Designing a minibinder against a Halococcus DUF7260 domain-containing protein

The starting design was an 82-residue, four-helix minibinder lying across a largely helical face of its target, a DUF7260 domain-containing protein from Halococcus. All structures and outcomes here came from computer prediction, and none was measured in an experiment.

Target sequence: MTVETHIRQAIDRVHEEQAAIDGKQAAYRRFVTGVEGVAVETPTGQRGGLRTGPAATVAASSSGGSNSRQQVRERFAETVRPHSTADVDDPETLLETIGVELSEQVAMALAPQNMTGFTANLKQGVLSEAAQRRHELRAMERALDREEASLVAANDAIDELLAWIVDANETALTDCGFEVLRARHERLDGFHDRCGTIAHERQSLLHATTSVDAQVGITQQELVNCLYDGFPVAYPVLSTIVRVKQICDECQRAIRAHLVRRV

Starting design: MPPSRLDRFVLLYKAYERNGGTGEASPFFERFRRVRERKAAIDERFKDPGDWLFVLAEALAEEEDPDVAASLIRLLRSLASR

Co-folded model of the target and the binder:
Amino acid sequence: MTVETHIRQAIDRVHEEQAAIDGKQAAYRRFVTGVEGVAVETPTGQRGGLRTGPAATVAASSSGGSNSRQQVRERFAETVRPHSTADVDDPETLLETIGVELSEQVAMALAPQNMTGFTANLKQGVLSEAAQRRHELRAMERALDREEASLVAANDAIDELLAWIVDANETALTDCGFEVLRARHERLDGFHDRCGTIAHERQSLLHATTSVDAQVGITQQELVNCLYDGFPVAYPVLSTIVRVKQICDECQRAIRAHLVRRV
Amino acid sequence: MPPSRLDRFVLLYKAYERNGGTGEASPFFERFRRVRERKAAIDERFKDPGDWLFVLAEALAEEEDPDVAASLIRLLRSLASR
Repeated sequence: MTVETHIRQAIDRVHEEQAAIDGKQAAYRRFVTGVEGVAVETPTGQRGGLRTGPAATVAASSSGGSNSRQQVRERFAETVRPHSTADVDDPETLLETIGVELSEQVAMALAPQNMTGFTANLKQGVLSEAAQRRHELRAMERALDREEASLVAANDAIDELLAWIVDANETALTDCGFEVLRARHERLDGFHDRCGTIAHERQSLLHATTSVDAQVGITQQELVNCLYDGFPVAYPVLSTIVRVKQICDECQRAIRAHLVRRV
Repeated sequence: MPPSRLDRFVLLYKAYERNGGTGEASPFFERFRRVRERKAAIDERFKDPGDWLFVLAEALAEEEDPDVAASLIRLLRSLASR
């Protein structure tokens, strides 16, 4: 007897997402550290921003702000952007990615054509938006950890139930005494109760108020629906429980039918 | 290593909502909207906050195998009778 489940597939998908979220968190840490090292510009009128040679070019770049904003854009491109999009068909520009990840206001302020310098306010705005993203990623990490734990617990319990059923079915009903068959039927009643418990615990997770809702703006249930997009079933745990209960019912009916014939 | 699908979806969904929910070209946004509509309809009908009924009803609505669907209906009735 083989029950095809999608719980292992769901665990694999959660592990993939956990790795991607971890990588993005590390990327944001590197981005924040890089931005903290970028010099804030003070309003100075050194040479009116004219470029008259190598020394003047360095001075103008240091005081003009275009170099600092370029450094921020470059650090974002090196750290965060590879973790934001990998679409091979992607028409998204670097500034569009910054806008999606941080904010449209920050993206416009960092644009090369913007003549505003890299002020203390802009630097704080970049760091503030990055800090918000890090909080959101941590909330997603915690939600993924909870989802993984729920899937693993359900998978282990279901594997136990199925292993027992497979082992029991290797002995023909005609080779089992009455008390053995009665004990099996009673054990299968217990499996129905365990399936109900697993379903209830799963529901409690999906409907729990969590930091994902408050910090990311989606419910835990919506997060889970996104995770399993493209799966053959929308609810890998619940659909498996339905199949296990069917198998338990079939086994119990076979036992009862056999016991009636034995009399 | 591919980027997070979850984080990318959330960022784009937030942008979609900020734009008033227009431009529904993305299959992800359409499916996501359908799930929200079903959840709202179930919540209105079932007021129990510990509602395994919601998840069972969503599973039933998406199930195409008639034998699995019949089993989901029986399970839903058994749990709802409590």

The binder's first helix set Leu6, Val10 and Leu11 against a partly hydrophobic stretch of the target that included Met140, Leu223 and Val100, with salt bridges alongside. Its second helix faced the target's acidic Glu222 and Asp229, its third covered Gln203 and Tyr235, and its fourth reached Val242.

Trial 1 was Phe54Arg/Leu75Ile. In the binder's third helix, Phe54 had rested on the target's His207 and Gln221, while Leu75, in the fourth, only grazed Lys245. The variant came out behind the starting design in the prediction. It could not be placed reliably, so any explanation is tentative, but a flexible, charged arginine may have been a poor substitute for a flat ring.

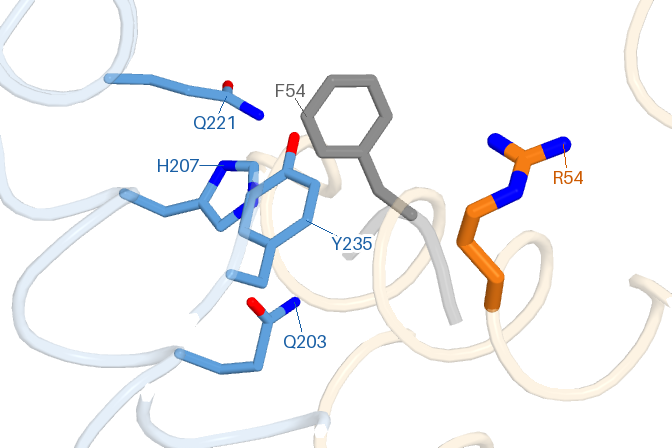
Phe54Arg, overlaid on the starting pose near the target's His207 and Gln221, with the old side chain gray, the new one orange and target residues blue. These views use one predicted model apiece and draw its polar contacts as dashes; the description keeps to bonds found in a majority of the models.

Trial 2, Phe28Gln/Val35Arg, altered the second helix, where Phe28 lay against the target's Asp229 and Val35 hardly reached Asn225. The pair was predicted to improve binding greatly and became the working design. Gln28 stayed against Asp229, Arg35 extended to Asn225, and the binder's Leu12, Phe32 and Leu79 gained contacts. Polar side chains probably suited this polar, acidic surface better, although neither change was tested alone.

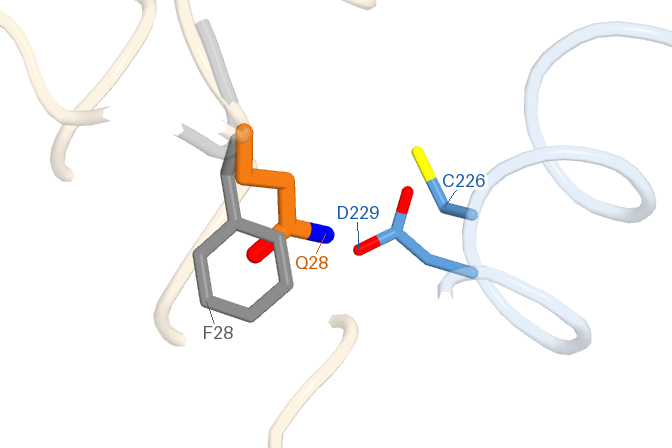
Phe28Gln beside the target's Cys226 and Asp229.

Trial 3 was Leu6Asp/Asp7Tyr, in the first helix. Leu6 had packed against the target's Glu17, Met140 and Leu223, and Asp7 had formed salt bridges with Lys24 and Arg133. The variant scored far below the working design, and no dependable pose emerged. Putting a carboxylate among hydrophobic residues and near a glutamate was probably costly, as was giving up the salt bridges.

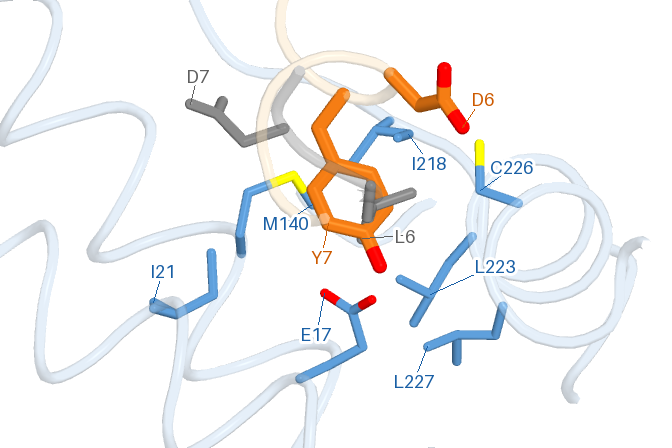
Leu6Asp/Asp7Tyr near the target's Glu17, Met140 and Leu223.

Trial 4, Leu6Ile/Gln28Leu, replaced the same leucine along with the glutamine lying against the target's Asp229. This was a much poorer predicted binder. Ile6 kept leucine's contacts and added the target's Leu144 and Leu227, while Leu28 still met Asp229, so the contacts offered little explanation. Isoleucine's branching near the backbone may have suited the helix less well, and a hydrophobic residue had returned beside an aspartate.

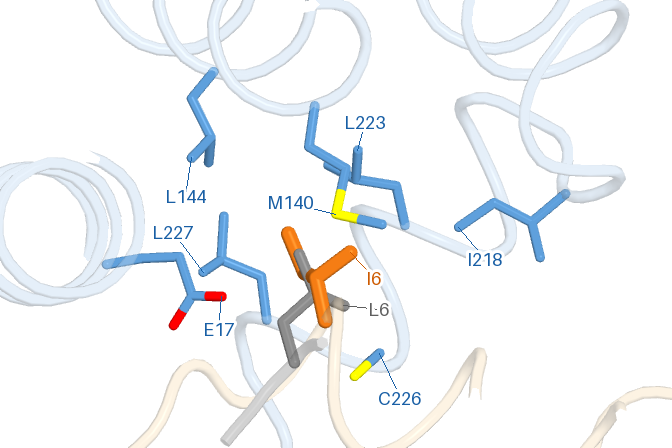
Leu6Ile among the target's Met140, Leu144, Leu223 and Leu227.

Trial 5, Trp52Phe/Phe54Leu/Val55Thr, reworked the third helix. Trp52 had brushed the target's Gln203 and His207, Phe54 sat on Gln221, and Val55 on Tyr235. Together the changes were predicted to impair binding. Phe52 settled against the target's Ala199, His200 and Gln203, and Thr55 hydrogen-bonded to His207, but Leu54 made no lasting contact. As in the first trial, losing the ring at 54 may have mattered.

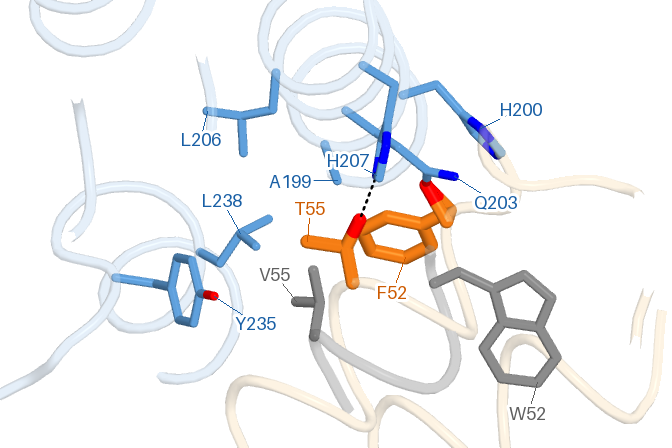
Trp52Phe and Val55Thr near the target's His200, Gln203 and His207.

Trial 6 was Arg8Gln/Glu58Arg. Arg8, in the first helix, had a salt bridge to the target's Glu92 and a hydrogen bond to Ser84; Glu58, in the third, hydrogen-bonded to Tyr235. The variant fell far behind in the prediction. Gln8 merely leaned on the target's Thr85, Arg58 scarcely reached Tyr235, and the binder shifted position. The lost polar links had probably helped hold it in register.

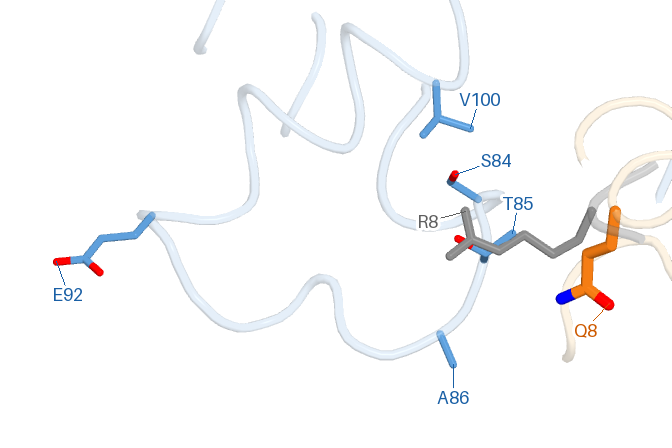
Arg8Gln near the target's Ser84, Thr85 and Glu92.

Trial 7 was Val10Phe/Glu62Lys. Val10, in the first helix, had touched the target's Met140, and Glu62, in the third, hydrogen-bonded to the backbone of Ala234. The result scored below the working design. Phe10 added contacts with the target's Glu136, Val216 and Ile218, and Lys62 bonded to the backbone of Phe231. However, the binder's Arg8 and Lys14 each lost a hydrogen bond, suggesting that the bulky ring displaced its neighbors.

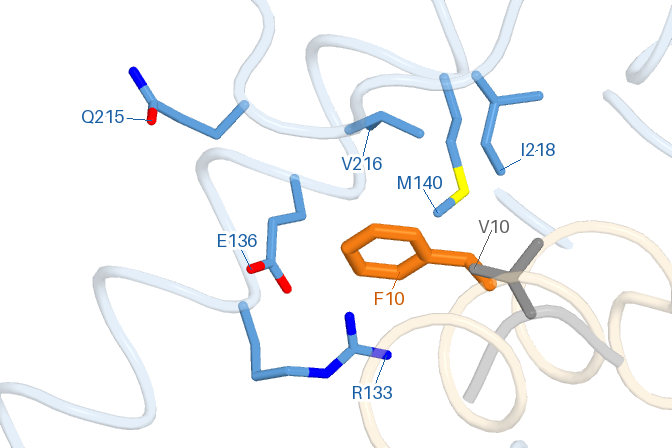
Val10Phe among the target's Glu136, Met140, Val216 and Ile218.

Trial 8 was Asp51Gly/Val55Thr/Ser71Leu. Asp51, in the loop before the third helix, had hydrogen-bonded to the target's His207; Val55 rested on Tyr235, and Ser71, in the fourth helix, on Val242. This better predicted binder became the working design. Thr55 and the backbones of Gly50 and Gly51 all hydrogen-bonded to the target's Gln203, while Leu71 covered Val242 and Gln246. Glycine may have let the loop approach more closely, and leucine offered more hydrophobic surface. Thr55 had also appeared in trial 5, so its value may have depended on its neighbors.

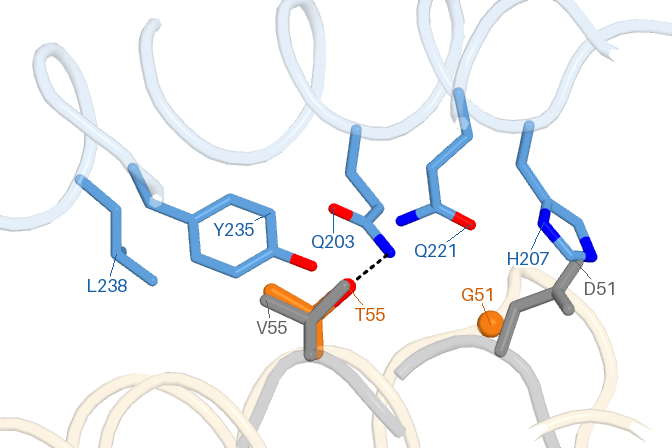
Asp51Gly and Val55Thr near the target's Gln203, His207 and Tyr235.

Trial 9 was Leu11Gly/Arg31Lys. Leu11, in the first helix, had nestled against the target's Val100, Glu101 and Arg133, and Arg31, in the second, paired with Asp229. The variant came out behind in the prediction. Lys31 preserved the salt bridge, whereas Gly11 held no consistent contact. Glycine was the likelier cause, since it removed packing and tends to destabilize helices.

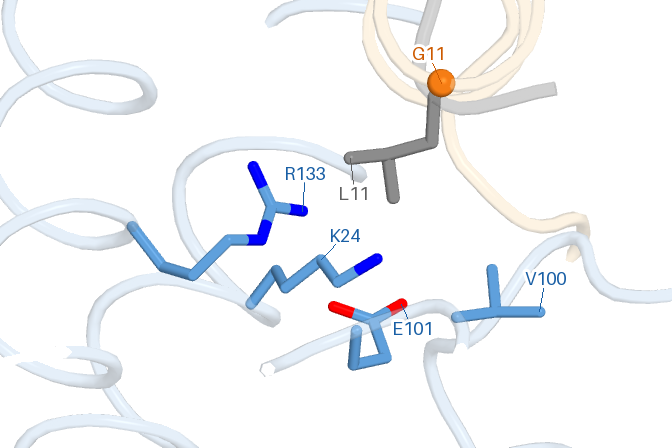
Leu11Gly opposite the target's Val100, Glu101 and Arg133.

Trial 10, Leu6Ile/Arg31Lys/Ala59Val, changed the leucine against the target's Met140 and Leu223, the arginine paired with Asp229, and a third-helix alanine just skimming Tyr235 and Leu238. It was predicted to impair binding. Lys31 again kept its salt bridge and Val59 reached the target's Tyr235, but Ile6 lacked leucine's backbone hydrogen bond to Glu17. Both Ile6 variants had now lost ground, hinting that shape mattered here as well as hydrophobicity.

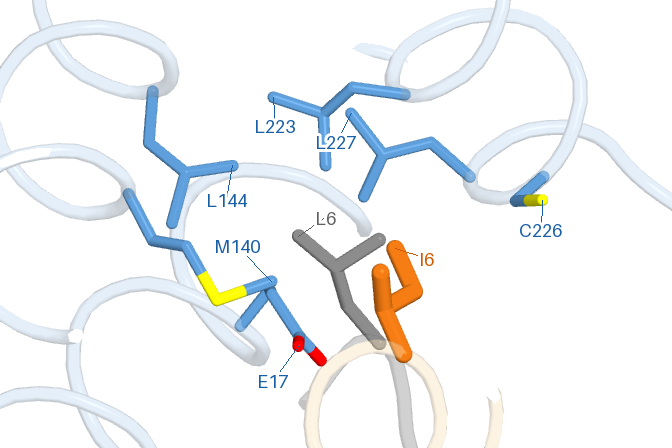
Leu6Ile near the target's Glu17, Met140, Leu223 and Cys226.

Trial 11 was Leu11Tyr/Leu12Pro/Leu79Phe. Leu11 and Leu12 had shared the target's Val100, and Leu79, in the fourth helix, lay over Gly196 and Ala199. This was a poorer predicted binder than the working design. Phe79 added the target's His200, but Tyr11 only grazed Glu136, Pro12 lost contact, and the binder's Asp7 lost its salt bridge to Arg133. Proline probably distorted the first helix, and tyrosine may have been too large for leucine's place.

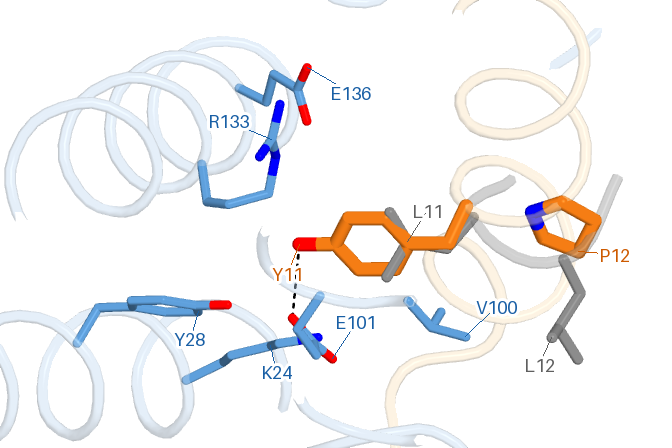
Leu11Tyr/Leu12Pro near the target's Val100, Arg133 and Glu136.

Trial 12 was Gly51Asp/Leu71Gln. The backbone of Gly51 had bonded to the target's Gln203, and Leu71 had covered Val242 and Gln246. The variant scored below the working design. Asp51 returned to the target's His207, Gln71 hydrogen-bonded to Asp249, and both loop bonds to Gln203 disappeared. With Thr55 still present, this suggested that Gly51, Leu71 or both had contributed to the gain in trial 8.

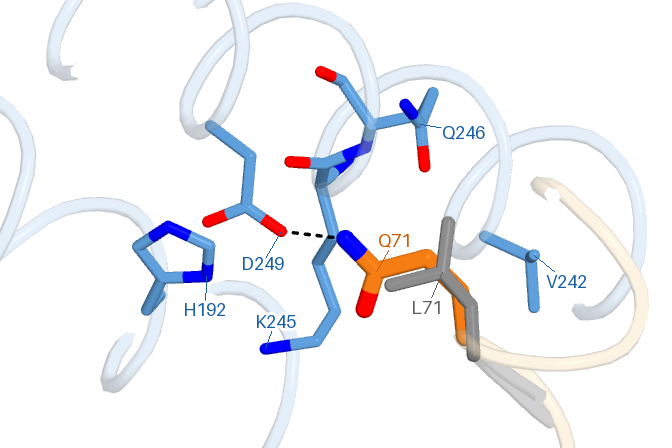
Leu71Gln near the target's Val242, Lys245 and Asp249.

Trial 13 was Leu6Lys/Lys14Arg/Arg82Leu. Leu6 had sat against the target's Met140 and Leu223, while Lys14, also in the first helix, bonded to Glu136 and the backbone of Val216. The terminal Arg82 only skirted the target near Asp193 and His200. The changes were predicted to impair binding severely, and the binder's position became uncertain. Since arginine preserved the charge at 14, lysine in leucine's hydrophobic site was the leading suspect.

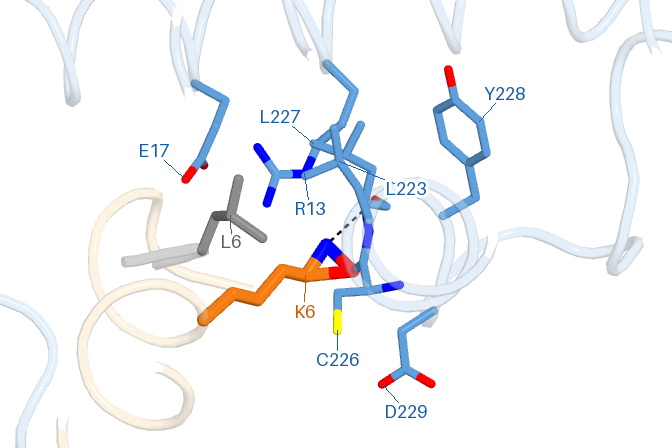
Leu6Lys near the target's Glu17, Leu223 and Leu227.

Trial 14, Met1Arg/Leu6Glu/Arg82Tyr, replaced Leu6 again, together with both terminal residues: Met1, in faint contact with the target's Ala19 and Ala20, and the loosely placed Arg82. It came out far behind in the prediction, without a trustworthy pose. Every variant charged at position 6 had fared this way, suggesting that the site tolerated neither sign, though other changes always came along.

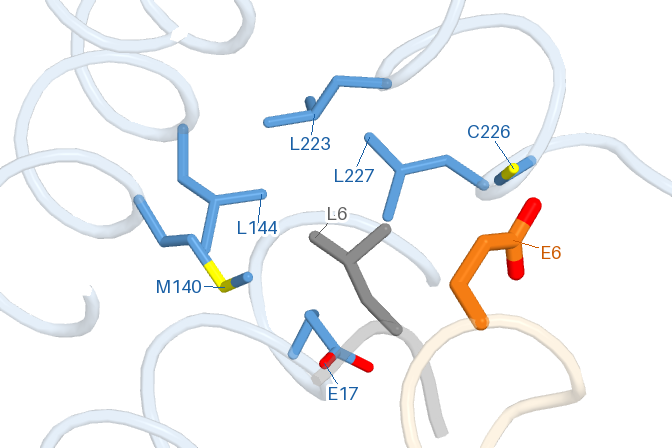
Leu6Glu, overlaid on the working design's pose near the target's Glu17, Met140 and Leu223.

The best design overall was that of trial 8, carrying Phe28Gln/Val35Arg/Asp51Gly/Val55Thr/Ser71Leu. It was a far better predicted binder than the starting design, with a confidently modelled interface.

Final design: MPPSRLDRFVLLYKAYERNGGTGEASPQFERFRRRRERKAAIDERFKDPGGWLFTLAEALAEEEDPDVAALLIRLLRSLASR

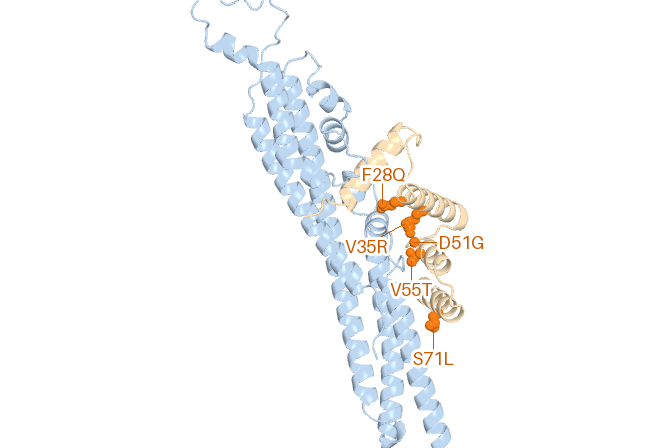
The final complex, with the target pale blue, the binder pale orange and the side chains that differ from the start as orange spheres.

With the caution that changes were always tested in groups, the predictions favored a first helix anchored by leucine at 6 against the target's Met140 and Leu223, a compact valine at 10, and leucines at 11 and 12 against Val100. Around these they favored matched charges: the binder's Asp7 for the target's Lys24 and Arg133, Arg8 for Glu92, and Lys14 for Glu136. On the second helix, they preferred polar or basic residues at 28, 31, 35 and 36, facing the target's Glu222, Asn225 and Asp229. Farther along, they favored the binder's Gly51 and Thr55 at the target's Gln203, Phe54 on Gln221, Glu58 at Tyr235, and Leu71 on Val242. They argued against charge or isoleucine at 6, bulky rings at 10 or 11, glycine or proline within the first helix, and giving up established salt bridges.